# Fitting an antibody Fv to a ParB/sulfiredoxin domain

The site on this ParB/Sulfiredoxin domain-containing protein, from unclassified Acidobacteriota, poses a mixed chemical problem. Arginines and acidic side chains lie among nonpolar helix and loop residues, so a binder must cover the greasy surface while leaving the charges with partners or with water.

Target sequence: MRADPFDAARAQSPTRVLPAREVVDLLPLSHAPEVVAAYAEAMARGERFPPVSVVRLLGRFVLADGHKRLAAARSLGVGEVPVEVWPFTRLLLDQARQVRDNARKNGRILRALVSDPAEARRLVAATAGHWRRVAASLAHHLRRAGAR

Starting Fv: VH: EVKLHQSGAELVNPGASVKISCKAPGYTFTSNYIEWVKQRPGHGLEWIGEIDPEKGKTNYNEKFKDKATFTADTSSNTAYMQLSSLTSDDSAVYYCAKDGFQYWGQGTTVTVSS VL: DIELTQSPSSMYASLGERVTITCKASQDAFDLLNWFQQKPGKSPKTLIYHAEYLFDGVPSRFSGSGSGQDYSLIISSLEFEDMGIYYCLQLRKTPFTFGGGTKLELK

The two are predicted to dock like this:
Amino acid sequence: MRADPFDAARAQSPTRVLPAREVVDLLPLSHAPEVVAAYAEAMARGERFPPVSVVRLLGRFVLADGHKRLAAARSLGVGEVPVEVWPFTRLLLDQARQVRDNARKNGRILRALVSDPAEARRLVAATAGHWRRVAASLAHHLRRAGAR
Amino acid sequence: EVKLHQSGAELVNPGASVKISCKAPGYTFTSNYIEWVKQRPGHGLEWIGEIDPEKGKTNYNEKFKDKATFTADTSSNTAYMQLSSLTSDDSAVYYCAKDGFQYWGQGTTVTVSS
Amino acid sequence: DIELTQSPSSMYASLGERVTITCKASQDAFDLLNWFQQKPGKSPKTLIYHAEYLFDGVPSRFSGSGSGQDYSLIISSLEFEDMGIYYCLQLRKTPFTFGGGTKLELK
Repeated sequence: MRADPFDAARAQSPTRVLPAREVVDLLPLSHAPEVVAAYAEAMARGERFPPVSVVRLLGRFVLADGHKRLAAARSLGVGEVPVEVWPFTRLLLDQARQVRDNARKNGRILRALVSDPAEARRLVAATAGHWRRVAASLAHHLRRAGAR
Repeated sequence: EVKLHQSGAELVNPGASVKISCKAPGYTFTSNYIEWVKQRPGHGLEWIGEIDPEKGKTNYNEKFKDKATFTADTSSNTAYMQLSSLTSDDSAVYYCAKDGFQYWGQGTTVTVSS
Repeated sequence: DIELTQSPSSMYASLGERVTITCKASQDAFDLLNWFQQKPGKSPKTLIYHAEYLFDGVPSRFSGSGSGQDYSLIISSLEFEDMGIYYCLQLRKTPFTFGGGTKLELK
């Protein structure tokens, strides 16, 4: 018998149970199949995982953290998942952390501009491409939500 | 909270076999794999293998494939590891663990006399 | 097989000091990495699971970080009861493997 792979008691914020299909993953095709398979095998083995994290955005629960865990749970047919609902302040703190981490990457970009302009152009293009894909995914999910 | 209880210390002769038990609460015994780990002083921790107590499926570390044998008895909520053809290299503390090594038994010391 | 290399193998530290122990994996461990503390004569105790998550009942001075091949265990302010041996473990694939351990002693 397969146990629930998530340990809701270890969440850092209040949790609730959602149908897995109601959690929006804005970049679902970006996860390598081998990583998802490894997580699914661990879940099937009985390893416990923290709940995935969501924010409420435009009337939807959008996945903020736990993309691999959610994909693995879905591959095992888990219909409902406990989620940690992040308050907006937690999202802002997480974005501030990402800005700090990106500043370290930006330092690498600045060094490349001095020593390798072609690499700097590729890094900038990749960043823009990432955000275009996020925006397109969000627009897609909003159109589907409007049809409800 | 998961509590794992292992059988007591063993003093055995070379060439003999020993069987170590690991009892888990009945409500969690069959849901997840039981893991087995060896610890010798100066050699750290080594994964021996695992058993799915519900299906009896076993996975062994190749290093221990000819040394260890796992079984499980769902009626008593107890997993067993048998170590065969004991040598002094088998003298160690042996642990069981559950739920991705998040819960550990108290350990069973096996001493193989010289 | 995925090898885990812990650094340092042993260290001395003073009460209140920030302690960092590292675990380097030979392959990406997919954040399926746990940290354990073992005191003399006792079984291992889980501190961190899934690279960065505190196990229930573990003091908040412990934290985990890292991803891919590089992971760290951090004790923000060392206390007397933190003496012992610390291990990392990867759970990406069998055979599951432990780091060699880091013995932490108080000065």

All structures and binding effects here are model predictions, and experiments might show otherwise. Numbering runs sequentially along each chain. Binder residues carry VH or VL, and residues without a chain label belong to the target. Each variant is built on the current lead, initially the starting Fv, and its substitutions carry forward only if it takes over that role.

## VL CDR1 and the surrounding loops

Problem. Is this binder improved by VL Phe30Met?

Solution. It appears not; predicted binding worsens. In CDR1, VL Phe30 lies against Glu34, Val35 and Ala38 on a target helix and forms a backbone hydrogen bond with Tyr39. With methionine, the complex cannot be modelled reliably. A flexible chain probably covers this surface less well than a flat ring.

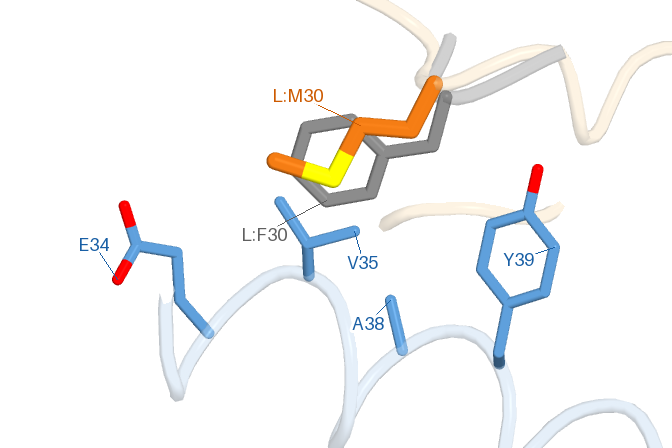
VL Phe30Met beside Glu34, Val35, Ala38 and Tyr39, with the old side chain gray, the new one orange and target residues blue. Only one of the repeated predictions is pictured each time, with dashes for its possible hydrogen bonds; the discussion ignores those that don't recur across predictions.

Problem. Does VL Phe30Gly give better affinity than the current lead has?

Solution. No, predicted affinity is poorer, and no dependable binding geometry emerges. Glycine keeps the backbone atoms needed for the Tyr39 bond, so the likely costs are the missing ring and a looser loop.

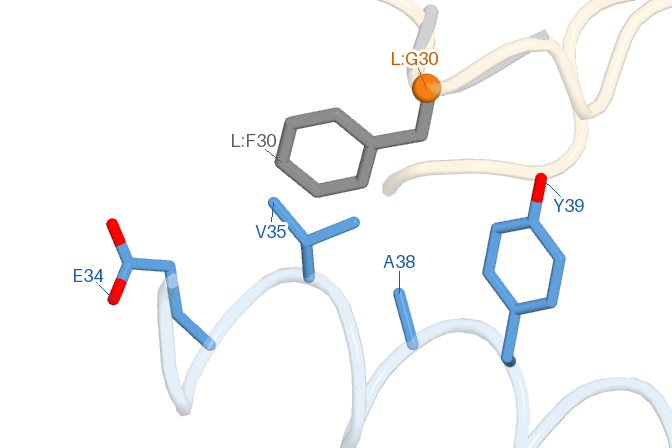
VL Phe30Gly with Glu34, Val35, Ala38 and Tyr39.

Problem. Where does the variant with VH Asn32Asp, VH Tyr33Leu and VL Tyr53Leu land relative to the current lead?

Solution. Below it in predicted binding. In the lead, VH Asn32 meets Gly46, VH Tyr33 rests against Arg45, and VL Tyr53 covers Pro50 while hydrogen bonding to Asp65. The variant's placement is uncertain. Losing the rings or adding a charge could each hurt, and the effects cannot be separated.

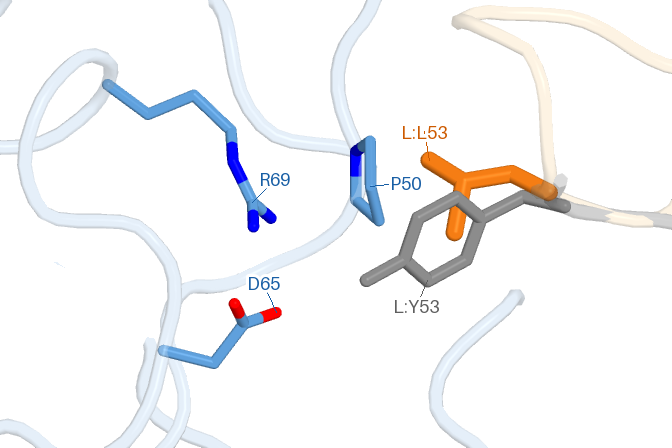
VL Tyr53Leu near Pro50, Asp65 and Arg69, with the variant laid onto the earlier design's pose.

Problem. Determine whether the variant with VH Glu54Tyr, VH Gly100Tyr and VL Phe96Asp retains, exceeds or falls short of the current lead's binding.

Solution. It is predicted to fall short, with no reliable pose. In the lead, VH Glu54 has no stable contact, VH Gly100 grazes Gly46 and Glu47, and VL Phe96 lies against Arg45. Tyrosine may crowd the glycine's spot, and aspartate, though opposite in charge to Arg45, lacks the ring's surface. Neither explanation is tested alone.

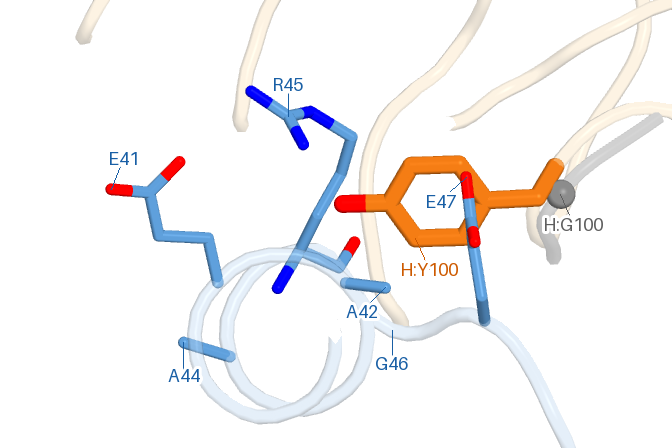
VH Gly100Tyr near Glu41, Ala42 and Ala44 through Glu47, with the variant overlaid on the earlier pose.

Problem. Is the binder improved by VL Phe30Arg, VL Leu32Ser and VL Leu91Pro together?

Solution. It appears not; computed binding weakens and the pose becomes uncertain. VL Phe30 and VL Leu32 together cover the helix, the leucine reaching Ala38, Tyr39 and Phe49, while VL Leu91 only brushes Glu47. Polar replacements plausibly spoil that cover, though proline could also distort CDR3.

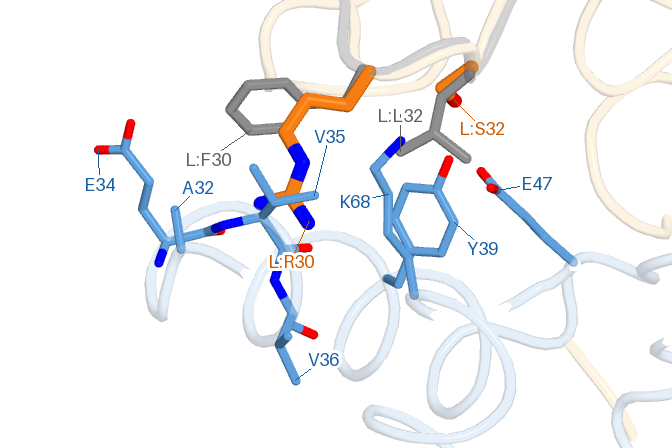
VL Phe30Arg and VL Leu32Ser near Glu34, Val35, Tyr39, Glu47 and Lys68, overlaid on the earlier pose.

## The edges of VL CDR3 and CDR2

Problem. Does VL Thr94Tyr give better affinity than the current lead has?

Solution. No, modelled affinity is about equal. The threonine just reaches Arg45, and tyrosine only skims Arg45 and Glu41. Elsewhere, VH Tyr103 loses its hydrogen bond to Arg10. This CDR3 position seems too peripheral for extra bulk to help.

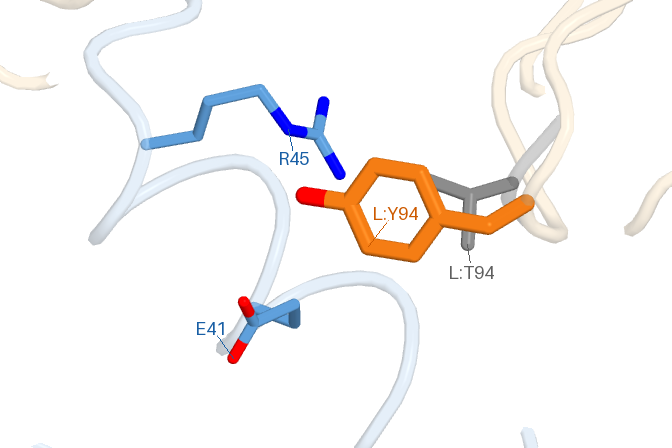
VL Thr94Tyr with Glu41 and Arg45.

Problem. Where does VL Tyr53Trp land relative to the current lead?

Solution. On par, by prediction. Tryptophan still covers Pro50 but gives up the hydrogen bond to Asp65. VL Tyr49 gains contact with Arg48, while VH Tyr103 lets go of Arg10. A ring against the proline seems to matter more than the hydroxyl.

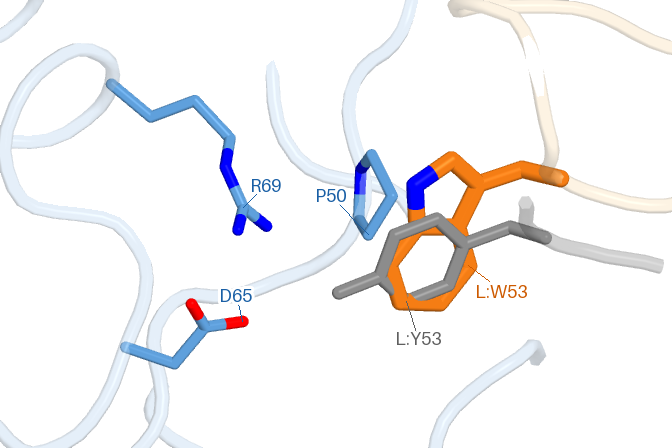
VL Tyr53Trp with Pro50, Asp65 and Arg69.

Problem. Determine whether VL Phe55His retains, exceeds or falls short of the current lead's binding.

Solution. It is predicted to exceed it, and becomes the current lead. Phenylalanine presses against Arg10, whereas histidine only grazes Arg10 and Arg48. VH Asn32 gains contact with Arg45, and VL Tyr49 with Arg48, but VH Gln102 loses hydrogen bonds to Arg10 and the Arg48 backbone, and VH Tyr103 loses its bond to Arg10. A smaller, more polar ring may suit this charged edge, although the contacts do not clearly explain the gain.

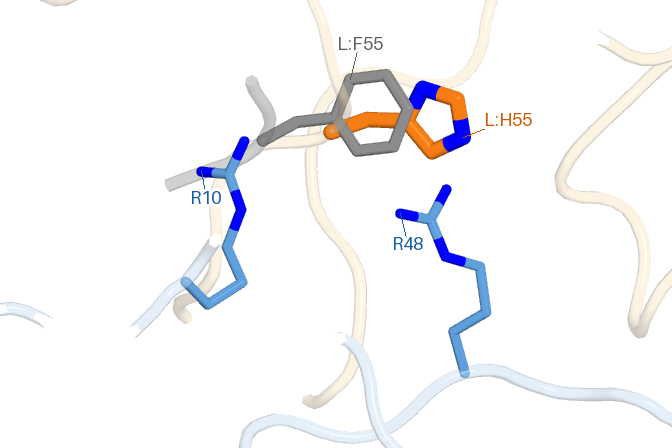
VL Phe55His with Arg10 and Arg48.

## The VH loops and their VL neighbors

Problem. Is the binder improved by VH Ile34Met?

Solution. It appears not; predicted binding hardly changes. Neither side chain makes lasting contact with the target. VH Asp99 picks up Arg10 and the Arg48 backbone, and VH Gln102 bonds to Arg10, while VH Asn32 and VH Glu50 lose packing against Arg45. These indirect shifts may cancel.

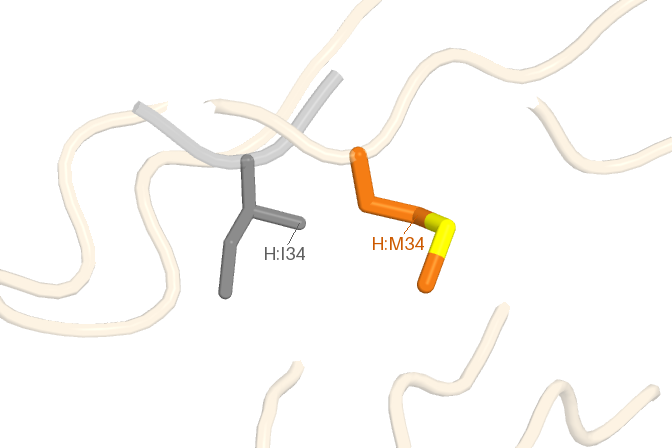
VH Ile34Met, with no target residue close enough to draw.

Problem. Does VH Tyr103Gly give better affinity than the current lead has?

Solution. No, affinity is expected to be poorer. The tyrosine only brushes Arg48, and glycine has no stable contact. So small a loss hardly explains the result; the tyrosine may instead help support the base of CDR3.

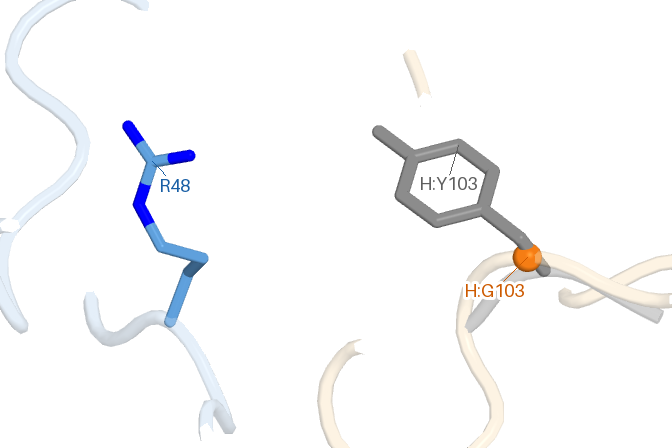
VH Tyr103Gly with Arg48.

Problem. Where does VH Tyr33Arg land relative to the current lead?

Solution. Roughly level in predicted binding. Like the tyrosine, arginine lies along Arg45, and it adds a salt bridge to Glu41. It also puts positive charge beside Arg45, which loses its packing with VH Glu50. Attraction and repulsion probably offset each other.

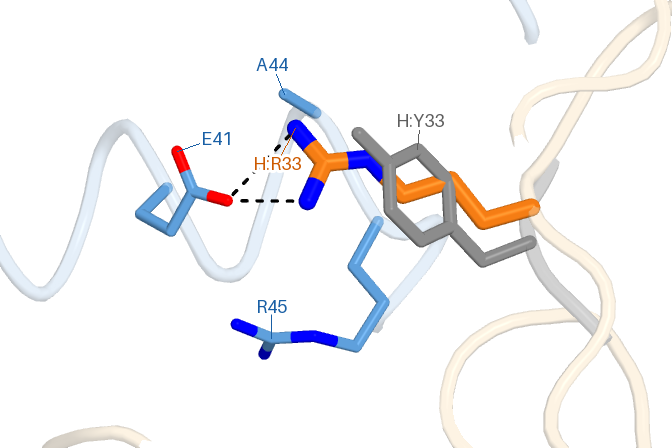
VH Tyr33Arg with Glu41, Ala44 and Arg45.

Problem. Determine whether the variant with VH Asp99Asn, VL Phe30Trp and VL Tyr53Phe retains, exceeds or falls short of the current lead's binding.

Solution. It is predicted to retain it. Asparagine skims Arg45, Gly46 and Glu47 as aspartate does, tryptophan preserves the helix contacts and the Tyr39 bond, and phenylalanine still covers Pro50. VH Tyr33 gains a backbone hydrogen bond with Arg45, while VH Asn32 loses contact with that arginine. The result fits a preference for aromatic rings at VL 30 and VL 53, with some freedom in which ring.

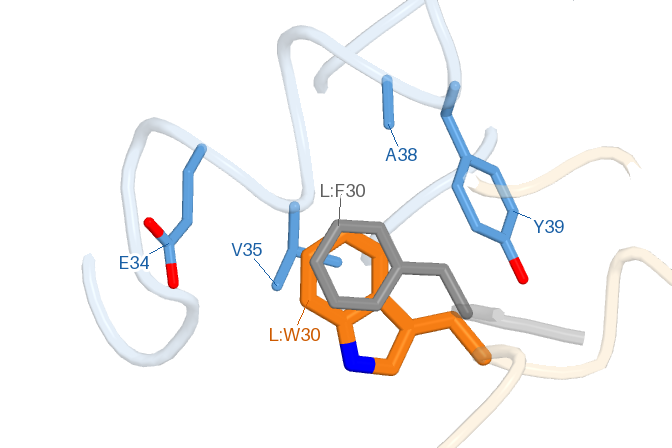
VL Phe30Trp with Glu34, Val35, Ala38 and Tyr39.

Problem. Is the binder improved by VH Gln102Trp, VL Leu32Trp and VL Arg92His together?

Solution. It appears not; predicted binding is far worse, with no trustworthy pose. In the lead, VH Gln102 lies against Arg48, VL Leu32 nestles among Ala38, Tyr39 and Phe49, and VL Arg92 grazes Ala38. Either tryptophan might overfill its space, but no single substitution can be blamed.

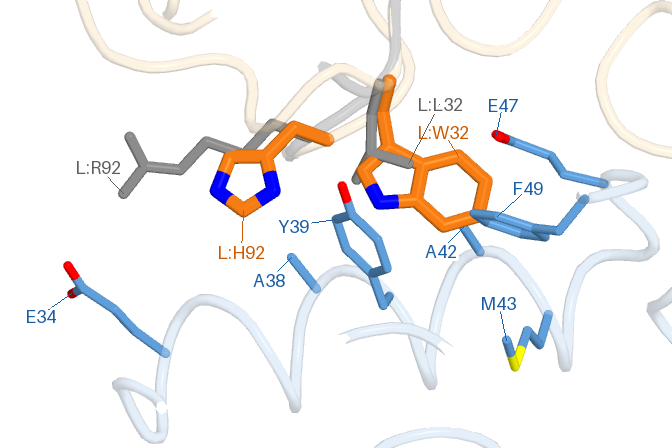
VL Leu32Trp and VL Arg92His near Glu34, Ala38, Tyr39, Glu47 and Phe49, overlaid on the earlier pose.

## Around the target loop from Gly46 to Pro50

Problem. Does VL Tyr49Arg give better affinity than the current lead has?

Solution. No, computed affinity is about equal. This framework tyrosine hydrogen bonds to Asp7 and contacts Arg10, Arg48 and Phe49. Arginine instead bonds to the Arg48 backbone and sits near the like charge of Arg10, while VL His50 gains a hydrogen bond to Glu47. The new bonds seem to offset the lost contacts and the repulsion.

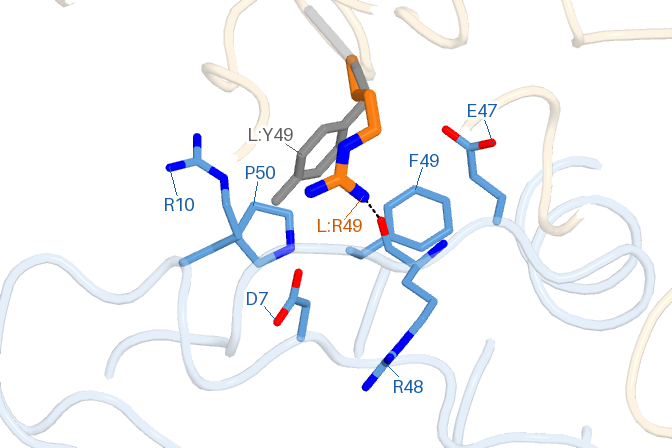
VL Tyr49Arg with Asp7, Arg10 and Glu47 through Pro50.

Problem. Where does the variant with VL Tyr53Gly, VL Asp56Glu and VL Leu91Phe land relative to the current lead?

Solution. Far below it in predicted binding, and its placement is unresolved. Glycine removes the ring over Pro50. Glutamate lengthens a side chain that, despite nearby Asp7, forms salt bridges with Arg10 and Arg48. Phenylalanine adds bulk where leucine just reaches Glu47. Any of these could contribute.

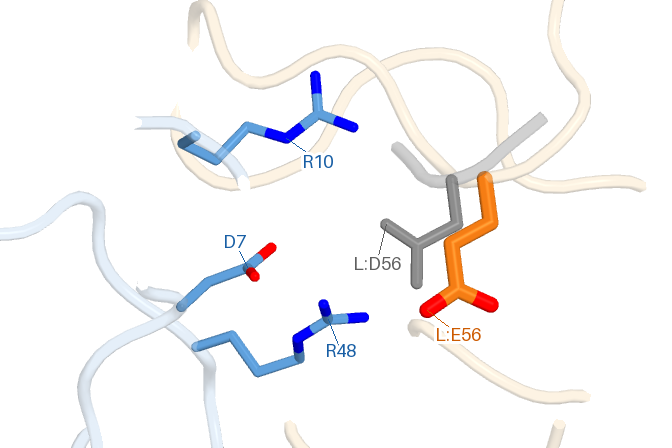
VL Asp56Glu near Asp7, Arg10 and Arg48, overlaid on the earlier pose.

Problem. Determine whether VL Leu32Tyr retains, exceeds or falls short of the current lead's binding.

Solution. It is predicted to fall far short, and no convincing complex emerges. Here the substitution stands alone, suggesting that the space among Ala38, Tyr39 and Phe49 fits leucine but not a long, rigid ring with a hydroxyl. The earlier variants carrying serine or tryptophan here are consistent with a need for a medium-sized nonpolar group.

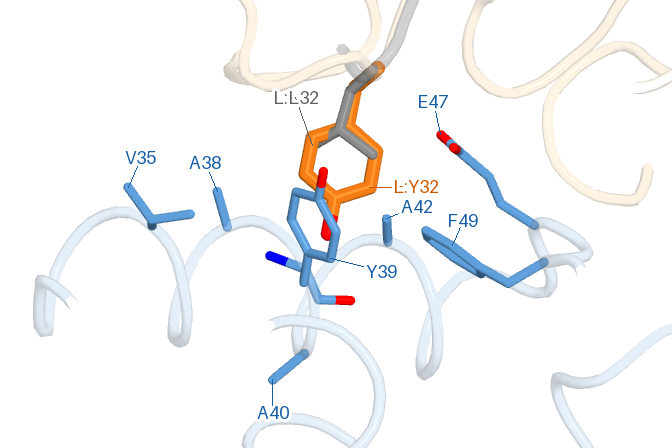
VL Leu32Tyr near Val35, Ala38, Tyr39, Glu47 and Phe49, overlaid on the earlier pose.

Problem. Is the binder improved by VH Tyr33His, VH Glu54Lys and VH Asp99Pro together?

Solution. It appears so; predicted binding is far better, and this variant becomes the current lead. Histidine keeps the contact with Arg45 and adds a backbone-to-backbone hydrogen bond to it. Proline sits snugly against Arg45, Gly46 and Glu47, which aspartate only skims. Lysine just reaches Met1, where glutamate has no stable contact.

Elsewhere, VH Gln102 bonds to Arg10, VL Asp31 forms a salt bridge with Lys68, and VL Tyr49 meets Pro50, while VH Asn32 loses Arg45 and Gly46. Proline may stiffen CDR3 and removes a negative charge near Glu47, but the gain can only be credited to the substitutions as a group.

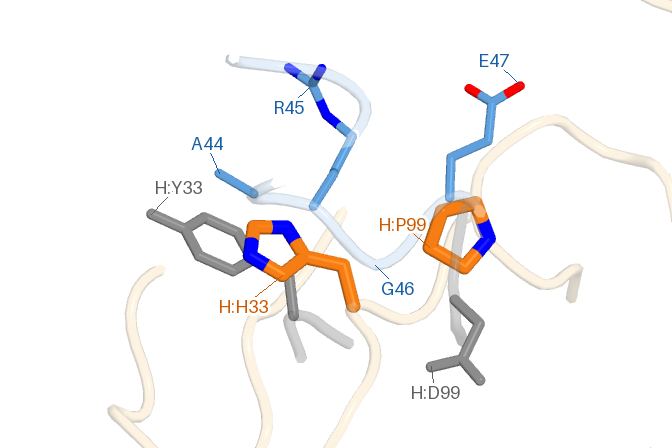
VH Asp99Pro and VH Tyr33His with Ala44, Arg45, Gly46 and Glu47.

## What the target asks of a binder

The best design overall carries VL Phe55His, VH Tyr33His, VH Glu54Lys and VH Asp99Pro. It is predicted to bind far better than the starting Fv, with moderate confidence in the modelled interface.

Final Fv: VH: EVKLHQSGAELVNPGASVKISCKAPGYTFTSNHIEWVKQRPGHGLEWIGEIDPKKGKTNYNEKFKDKATFTADTSSNTAYMQLSSLTSDDSAVYYCAKPGFQYWGQGTTVTVSS VL: DIELTQSPSSMYASLGERVTITCKASQDAFDLLNWFQQKPGKSPKTLIYHAEYLHDGVPSRFSGSGSGQDYSLIISSLEFEDMGIYYCLQLRKTPFTFGGGTKLELK

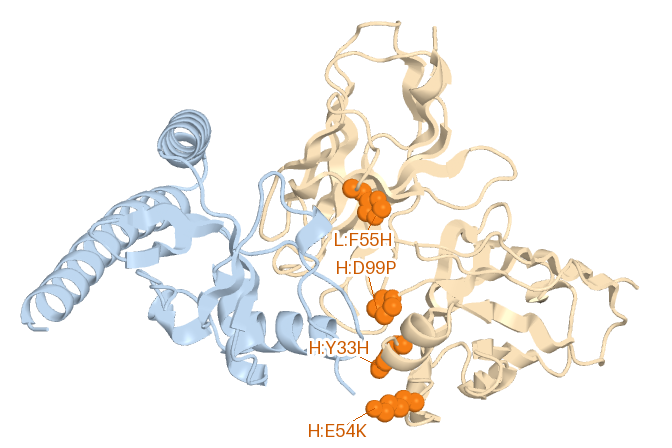
The whole final complex, with the target pale blue, the binder pale orange and side chains that differ from the start as orange spheres.

The predictions favor nonpolar cover for the helix from Glu34 to Tyr39, supplied by an aromatic ring at VL 30 and leucine at VL 32. Over Pro50 they favor a ring at VL 53, whose hydroxyl seems optional. Near Arg10 and Arg48, they prefer histidine to phenylalanine at VL 55 and keep tyrosine at VH 103.

Around Arg45, the favored arrangement combines a salt bridge from VH Glu50 with close contact from VL Phe96, VH His33 and VH Pro99, the last two tested only together and alongside VH Lys54. Polar partners complete the modelled interface: VH Gln102 for Arg10, VL His50 for Glu47 and VL Asp31 for Lys68.

The predictions argue against removing the ring at VL 30, placing a bulky aromatic at VL 32, or trimming VH 103 to glycine. They also give no reward for arginine at VH 33 or VL 49, where a new bond comes with a like-charged neighbor.